# A nanobody against a phage tail protein

A tryptophan on a β-strand is the most distinctive residue of this site on a phage tail protein. Nearby lies another strand, in which arginines alternate with hydrophobic residues. The binder was a 125-residue nanobody (VHH). All structures and binding outcomes here came from computational prediction, and none was measured in an assay.

Target sequence: MKGLENAIRNLNSLDTRMVPQASAWAINRVAQKAVSVATRQVAGNTVAGDNQVKGIPLKLVRQRVRVFKASPSGKMTARIRVNRGNLPAIKLGTARVRLARRGGKLQYRGSVLKVGKYLFRDAFIQQLANGRWHVMRRIDGKNRYSIDVVKVPLSGPLTQAFEDARDRIIAAEMPKQLGYALKQQLRLWLTR

Starting nanobody: DVQLVESGGGLVNPGGSLRLSCAASGRSIENLAVGWFRQAPGKEREFVVAIFWFGIILDAVSLEGRFTISRDNAKNTVYLQINSLRPEDTAVYYCASSESNDPRGVFEEEDYDYWGQGTLVTVSS

Folding the sequences together gives this model.
């Protein structure tokens, strides 16, 4: 019964390689889905500017994320690294100062600062010692003044979005993606 | 020395659009503030809009955003797009450059070191 023994050996060989390859593919597709969902959620839901504009450019969120893929011959895990630092407001777009006019003369005092479509009241443009320009704002307190870089808070939203995506996306997608990956490995094997 | 040459002026109907160019030589515009001024007949020259080398734009509120400045660093050229033209926009338009790194110091004539010869824009009434 050499034909049966060959068939059994071939199935065992398929099991030895097929499961690691399918597992790595599924893990990486789930990781990519989690990144897509989380980054779009943060970009779409982040409110910025004193004019309360909902949404920031997706590319400013996506560039904070790096994926280190699983490998069937290496680590069978995917890692998602997220830079959770807050976003400096200067990055939101082109900075534009609309000068005020008083008595026929232009004045910087009373001007309106926008960066892209985002308005920043009581803010100004200043060059820091490192040569970089930023949107700056005084932090008010009774009898106290300090100046700080205006930033969009992303640390909390990024942490929450990726934790939610990890928990939800893995549960919903891993069985399906593993199934797809195993079907593809079997199909390639059978069409030799 | 910076040499500035304006072009793109001409006669245009009300409501039309025109794009002025300011070609610079002698120094990269990446290191300059470049501004546009205009002088209508019988009037003082007035500030229109400026762009800094790091991309900050300053404009006059009375122009209601009809004037858009941009630059092409590869061509060392600054552009002024003028939309919804009105007869009161009729003026000689001047390009100027400044080495100032203070956005509060680039909207007066005295803040600019080099000037072009101007290009005439006429909006028919």
């Amino acid at each position: 019964m050499k034909g049966l023994e060959n068939a059994i050996r071939n199935l065992n060989s398929l099991d030895t390689r097929m499961v690691p390859q399918a597992s790595a593919w599924a893990i990486n597709r789930v990781a990519q889905k989690a990144v897509s969902v989380a980054t779009r959620q943060v970009a779409g839901n982040t409110v910025a500017g004193d004019n309360q504009v909902k949404g920031i450019p997706l590319k400013l969120v996506r560039q904070r994320v790096r994926v280190f893929k699983a490998s069937p011959s290496g680590k069978m895990t995917a890692r998602i690294r997220v830079n959770r630092g807050n976003l400096p407001a200067i990055k939101l777009g082109t900075a534009r100062v609309r000068l005020a006019r008083r008595g026929g003369k232009l004045q910087y005092r009373g001007s309106v600062l926008k960066v892209g479509k985002y308005l920043f009241r009581d803010a100004f443009i200043q060059q820091l010692a490192n040569g970089r320009w930023h949107v700056m704002r005084r932090i008010d307190g009774k009898n106290r003044y300090s100046i700080d870089v205006v930033k969009v808070p992303l640390s909390g939203p990024l942490t929450q979005a990726f934790e939610d995506a990890r928990d939800r996306i893995i549960a919903a997608e891993m069985p399906k993606q593993l199934g797809y990956a195993l079907k593809q490995q079997l199909r390639l094997w059978l069409t030799r | 020395d910076v040499q500035l040459v304006e072009s793109g002026g001409g006669l245009v109907n009300p409501g039309g659009s025109l794009r002025l160019s300011c070609a610079a030589s002698g120094r990269s515009i990446e290191n300059l503030a470049v501004g546009w001024f205009r002088q209508a007949p019988g009037k003082e020259r007035e500030f229109v809009v400026a762009i800094f080398w790091f991309g900050i734009i300053l404009d006059a509120v009375s122009l209601e955003g009809r004037f858009t400045i941009s630059r092409d660093n590869a061509k060392n050229t600054v552009y002024l797009q003028i939309n919804s033209l009105r007869p009161e926009d009729t003026a000689v338009y001047y390009c100027a450059s400044s080495e100032s790194n203070d956005p509060r110091g680039v909207f007066e004539e005295e803040d600019y070191d080099y000037w072009g010869q101007g290009t005439l824009v006429t909006v028919s009434s």

Residues are numbered sequentially along each chain, without an antibody numbering scheme. In the starting model, the nanobody's CDR2 paired with the target's strand from Ala95 to Leu99, while CDR3 lay against target Leu106 to Tyr108. Both loops touched the tryptophan, Trp133. Each trial mutated the current lead, initially the starting nanobody, and was compared with it.

## 1. I57L

Binder Ile57, in CDR2, made backbone hydrogen bonds with target Ala95 and Val97 and rested against Arg96. Following I57L, the complex showed impaired predicted binding, and the mutation was dropped. The model could not place the variant reliably. Leucine matches isoleucine in size but lacks its β-branch, which may have helped keep the backbone extended for strand pairing.

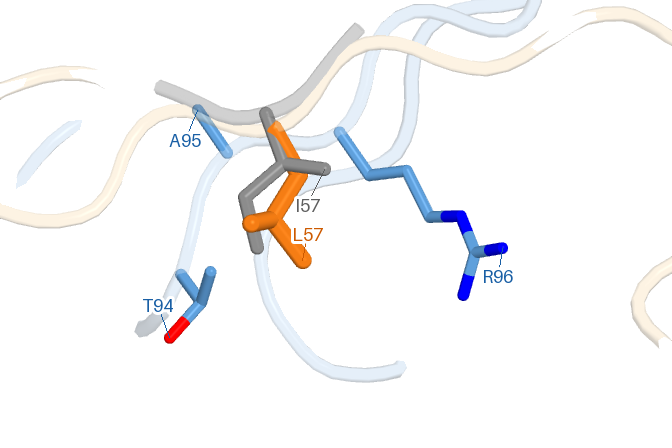
I57L near target Thr94, Ala95 and Arg96, with the old side chain in gray, the new one in orange and target residues in blue. Throughout, dashed lines are the polar contacts of just the one model drawn; some don't hold up in repeat predictions, and the text doesn't count them.

## 2. I57G+R104V

This trial replaced the strand-pairing Ile57 along with CDR3's Arg104, which lay against target Tyr108. The predicted verdict was a severely impaired binder, with no dependable pose. Glycine could have loosened the strand, and valine may have been too short to reach the tyrosine, but their effects could not be separated.

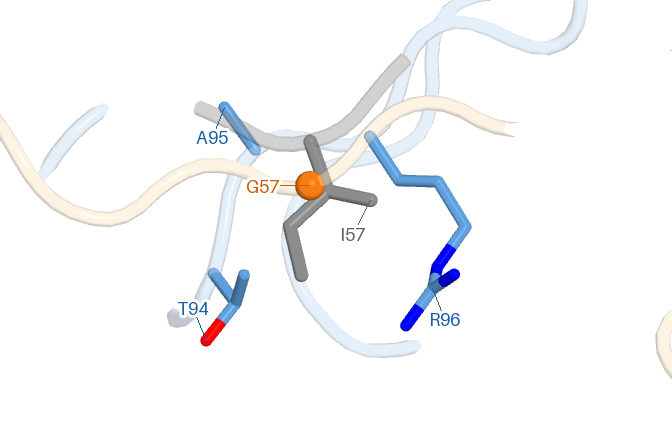
I57G near target Thr94, Ala95 and Arg96, with the variant laid onto the earlier design's pose.

## 3. L58N

Binder Leu58, in CDR2, only grazed target Val97 and Leu99. Incorporating L58N was predicted to reduce affinity sharply, and the binding mode became uncertain. Such light contacts did not explain so large a loss. The leucine may have supported the loop's own fold.

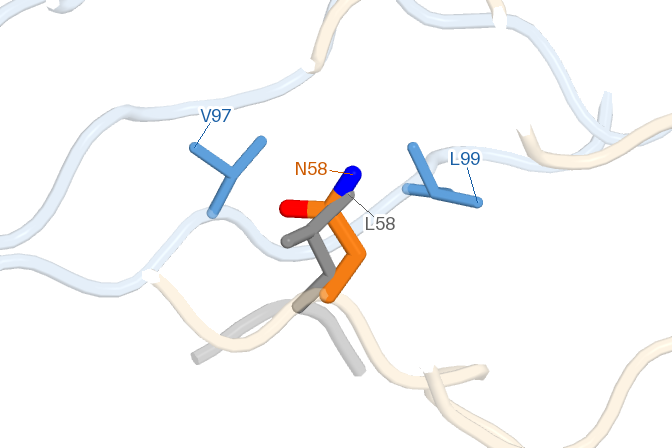
L58N beside target Val97 and Leu99.

## 4. D59N

Binder Asp59, in CDR2, formed salt bridges with target Arg96 and Arg98, lay against the latter, and made backbone hydrogen bonds with Val97 and Leu99. The D59N variant was predicted to bind far less avidly than the current lead. No reliable complex emerged. Asparagine keeps nearly the same shape without the charge, which suggested that the attraction to the arginines mattered.

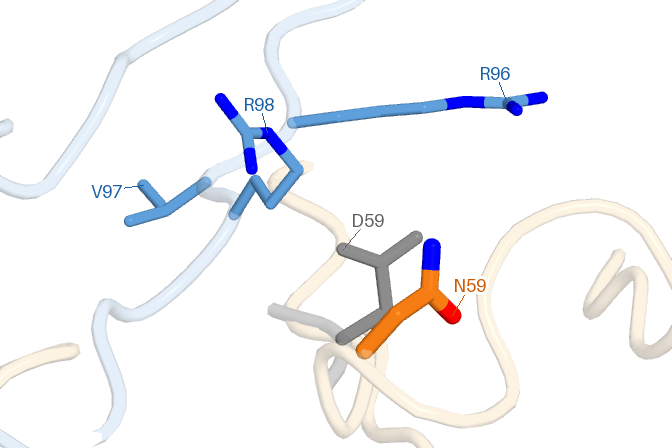
D59N beside target Arg96, Val97 and Arg98.

## 5. D59S

Serine next replaced Asp59, the binder's partner for the two target arginines. Following D59S, modelled binding was greatly impaired and the pose was unresolved. A small, neutral hydroxyl was probably a poor substitute for a carboxylate between two positive charges.

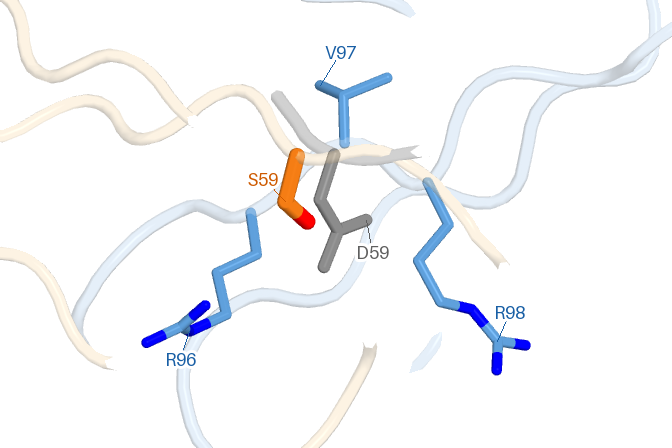
D59S beside target Arg96, Val97 and Arg98.

## 6. I57F+F107M

Binder Ile57 lay against target Arg96, while Phe107, in CDR3, nestled against target Leu99, Leu106, Gln107 and Tyr108. The double variant was computed to be a much poorer binder and could not be docked with confidence. It gave up both a β-branched strand residue and a flat aromatic ring, and either or both could have been responsible.

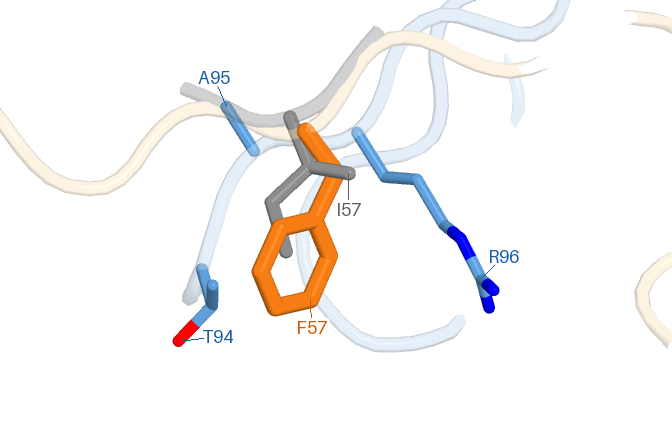
I57F near target Thr94, Ala95 and Arg96.

## 7. D59K

This mutation reversed the charge of binder Asp59, which paired with target Arg96 and Arg98. Incorporating D59K cut predicted affinity steeply, leaving no trustworthy pose. Lysine would forfeit the salt bridges and probably repel the arginines, although the neutral replacements suggested that losing the acid was damaging enough.

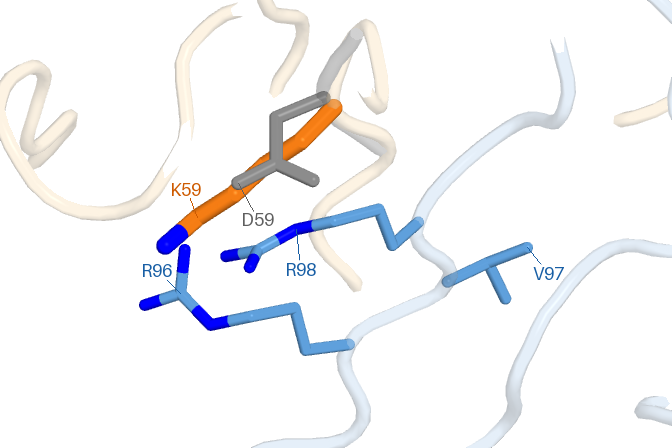
D59K beside target Arg96, Val97 and Arg98, with the variant laid onto the earlier design's pose.

## 8. I57M

Methionine took the place of binder Ile57, whose backbone paired with target Ala95 and Val97. The I57M variant was expected to bind less avidly than the current lead, and its placement was uncertain. As with leucine, hydrophobicity without a β-branch appeared insufficient.

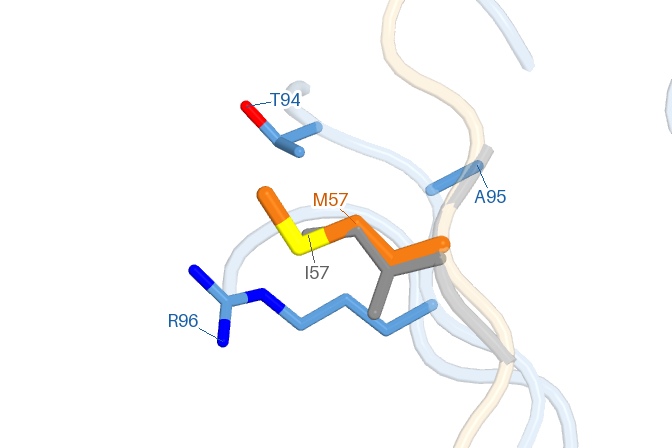
I57M near target Thr94, Ala95 and Arg96.

## 9. F107T

Binder Phe107 covered the target patch formed by Leu99, Leu106, Gln107 and Tyr108. Following F107T, the complex showed weaker predicted binding. No firm pose was available, but the small, polar threonine would probably leave much of this largely hydrophobic surface uncovered.

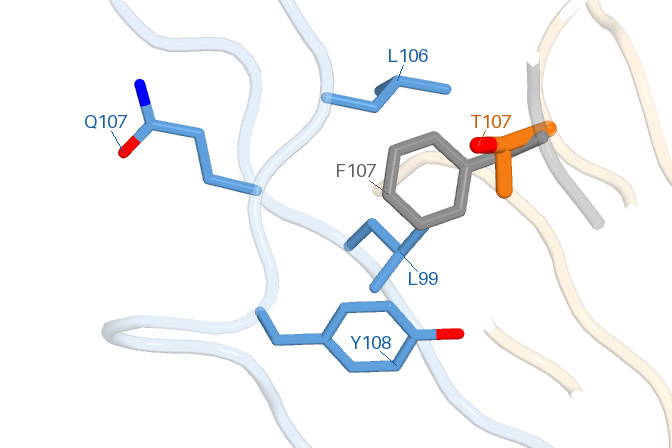
F107T beside target Leu99, Leu106, Gln107 and Tyr108.

## 10. D59Q+R104L

Two charged binder residues changed together: Asp59, which bridged target Arg96 and Arg98, and Arg104, which touched target Tyr108. The prediction was a greatly impaired binder with no settled pose. Given the earlier trials, removing the aspartate could have accounted for this alone, so the effect of R104L remained unknown.

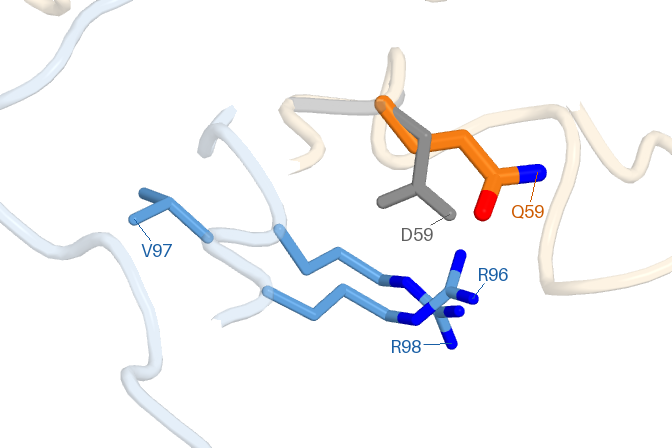
D59Q beside target Arg96, Val97 and Arg98, with the variant laid onto the earlier design's pose.

## 11. I57W

Tryptophan replaced binder Ile57 on the paired strand, next to target Arg96. Incorporating I57W was predicted to lower affinity drastically. The model found no convincing arrangement. The bulky ring may have crowded the strands, adding to the loss of β-branching shared by every replacement at this position.

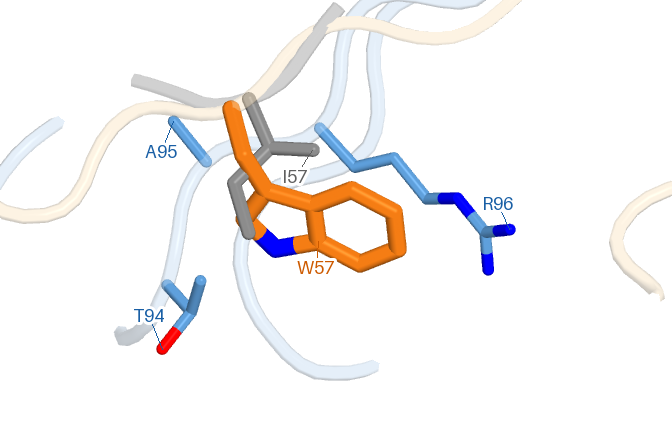
I57W near target Thr94, Ala95 and Arg96.

## 12. P103G

Binder Pro103, in CDR3, rested against target Trp133. The P103G variant was predicted to bind less tightly than the current lead, which was still the starting nanobody. Its pose was unreliable. Proline both stiffens a loop and packs well against aromatic rings, and glycine presumably lost both benefits.

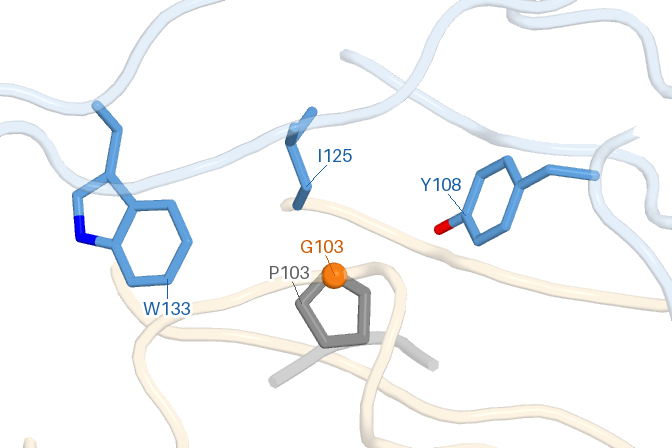
P103G near target Tyr108, Ile125 and Trp133.

## 13. F54G+I56V

In CDR2, binder Phe54 touched target Trp133, and Ile56 touched Ala95, Ile125 and Trp133. Following F54G+I56V, the complex showed improved predicted binding, and this variant became the current lead.

Gly54 only brushed Trp133, while Val56 kept the Ile125 and Trp133 contacts but lost Ala95. Elsewhere, the backbone of binder Trp53 gained a hydrogen bond to target Trp133, binder Asn101 gained one to target Gln127, and binder Asp59 now packed against Arg96. Less bulk may have let the loops settle closer to the target, though neither mutation could be credited individually.

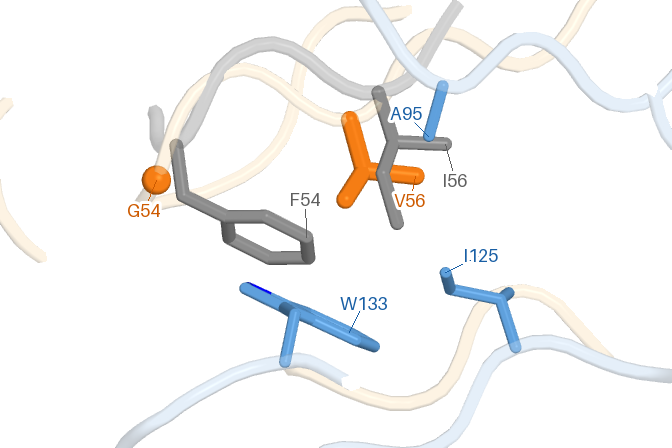
F54G+I56V near target Ala95, Ile125 and Trp133.

## 14. N101Q

Binder Asn101, in CDR3, now hydrogen-bonded to target Gln127. The N101Q variant was judged a far weaker binder in the prediction and was discarded. Gln101 lost that bond and made only glancing contact with target Trp133. The binder also lost Trp53's backbone bond to Trp133, Leu58's packing on Val97 and Asp59's packing on Arg96. One extra methylene apparently misplaced the amide and disturbed the wider fit.

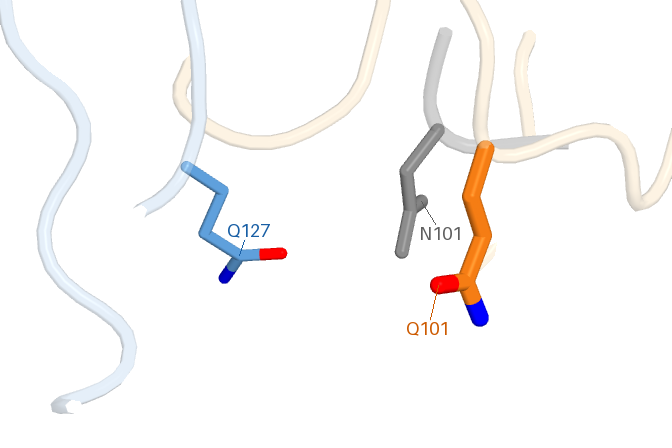
N101Q beside target Gln127.

## 15. F107V

In the current lead, binder Phe107 lay against target Leu99, Leu106 and Gln107. Incorporating F107V brought a large fall in predicted affinity, and the nanobody could no longer be placed reliably. Valine is hydrophobic but, like threonine, short, so the patch seemed to need a broad side chain.

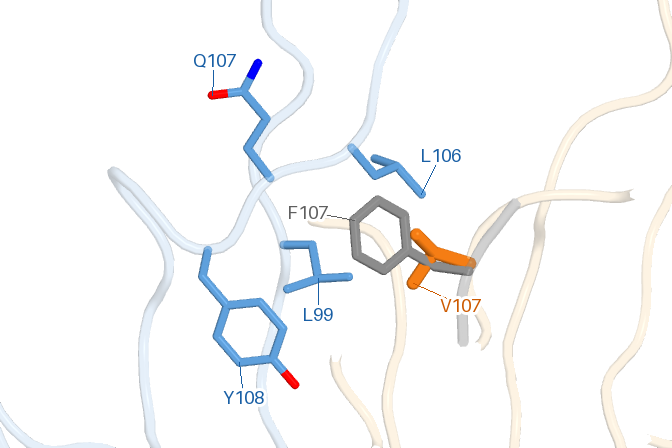
F107V beside target Leu99, Leu106, Gln107 and Tyr108.

## 16. E108R

Binder Glu108, in CDR3, had no persistent contact with the target. The E108R variant was predicted to bind more avidly than the current lead and replaced it. Arg108 made no persistent contact either, so the contacts did not explain the gain. An indirect effect on this acidic loop's conformation was one possibility.

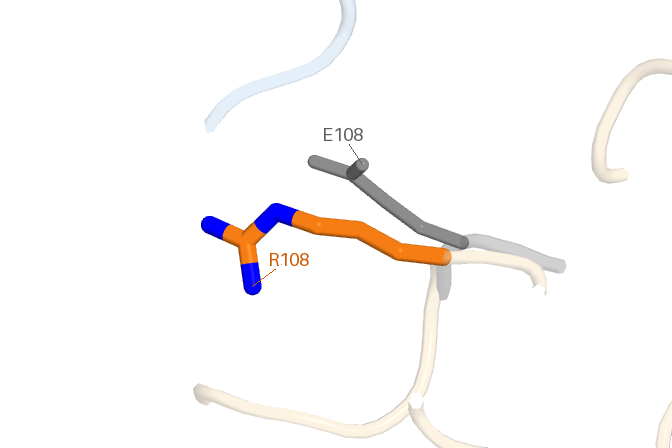
E108R, with no target residue close enough to be drawn.

## 17. F52L

Binder Phe52, in CDR2, did not consistently touch the target. Following F52L, modelled binding improved, and the mutation joined F54G+I56V+E108R in the current lead.

Leu52 packed against target Trp133. Binder Val61 gained a backbone hydrogen bond with target Leu99, extending the strand pairing, and binder Pro103 gained contact with target Tyr108. In exchange, binder Ser62 lost its hydrogen bond to target Arg101, and binder Asn101 lost its packing on Trp133. The smaller leucine may have fitted beside the tryptophan in a way the rigid phenyl ring could not.

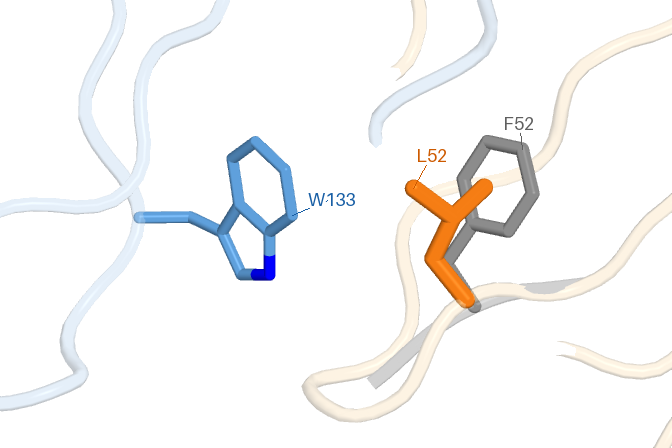
F52L beside target Trp133.

## 18. E30S+F107Y

Binder Glu30, in CDR1, had no lasting target contact, while Phe107 touched target Leu99, Leu106, Gln107 and Tyr108. The predicted verdict was a roughly equivalent binder, so the current lead stayed. Ser30 likewise made no lasting contact. Tyr107 kept the ring's packing and added a hydrogen bond to the backbone of target Tyr108. Tyrosine therefore seemed tolerated, although its effect was not isolated from E30S.

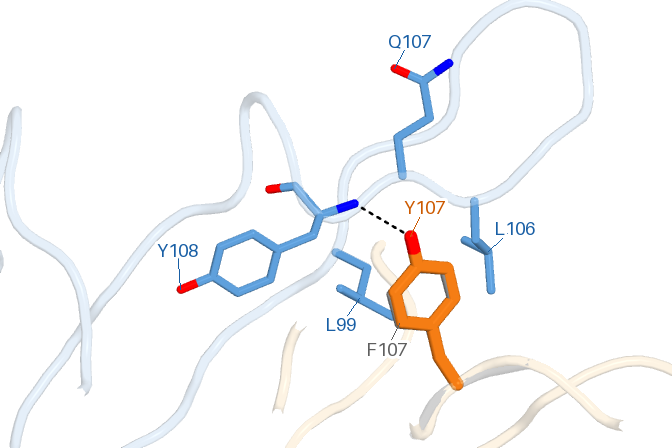
F107Y beside target Leu99, Leu106, Gln107 and Tyr108.

## The final design

The best design carried F52L+F54G+I56V+E108R. It was predicted to bind far better than the starting nanobody, with a confidently modelled interface.

Final sequence: DVQLVESGGGLVNPGGSLRLSCAASGRSIENLAVGWFRQAPGKEREFVVAILWGGVILDAVSLEGRFTISRDNAKNTVYLQINSLRPEDTAVYYCASSESNDPRGVFREEDYDYWGQGTLVTVSS

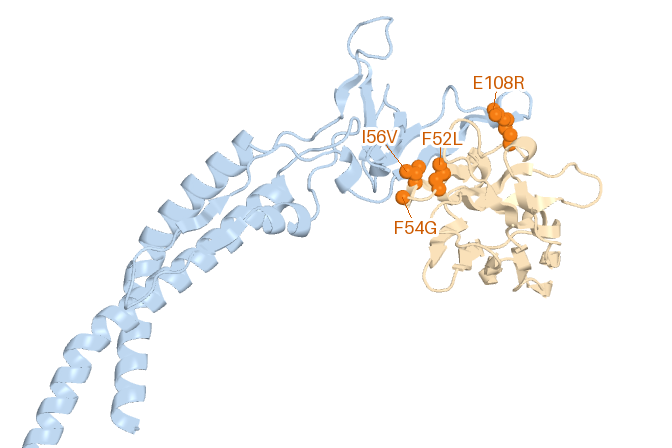
The whole final complex, with the target in pale blue, the binder in pale orange and side chains that differ from the start as orange spheres.

## What this target wants from a binder

The predictions favored an extended binder strand, with residues 57, 59 and 61 pairing backbone to backbone with target Ala95, Val97 and Leu99. Position 57 did best as the β-branched isoleucine. Position 59 did best as aspartate, which retained its salt bridge to target Arg98 in the final model.

Around target Trp133, the models favored compact hydrophobic side chains: binder Leu52, Val56 and Pro103, with glycine at 54 introduced alongside Val56. The backbone of binder Trp53 and the short amide of Asn101 supplied hydrogen bonds to target Trp133 and Gln127, respectively. The target's Leu99 and Leu106 patch suited an aromatic ring at binder position 107, supported by framework Phe47 and Ala60. Arginine was preferred to glutamate at binder position 108, for reasons that remained unclear.

The predictions argued against glycine, leucine, methionine or aromatics at binder position 57, asparagine at 58, neutral or positive residues at 59, a longer amide at 101, glycine at 103 and small side chains at 107.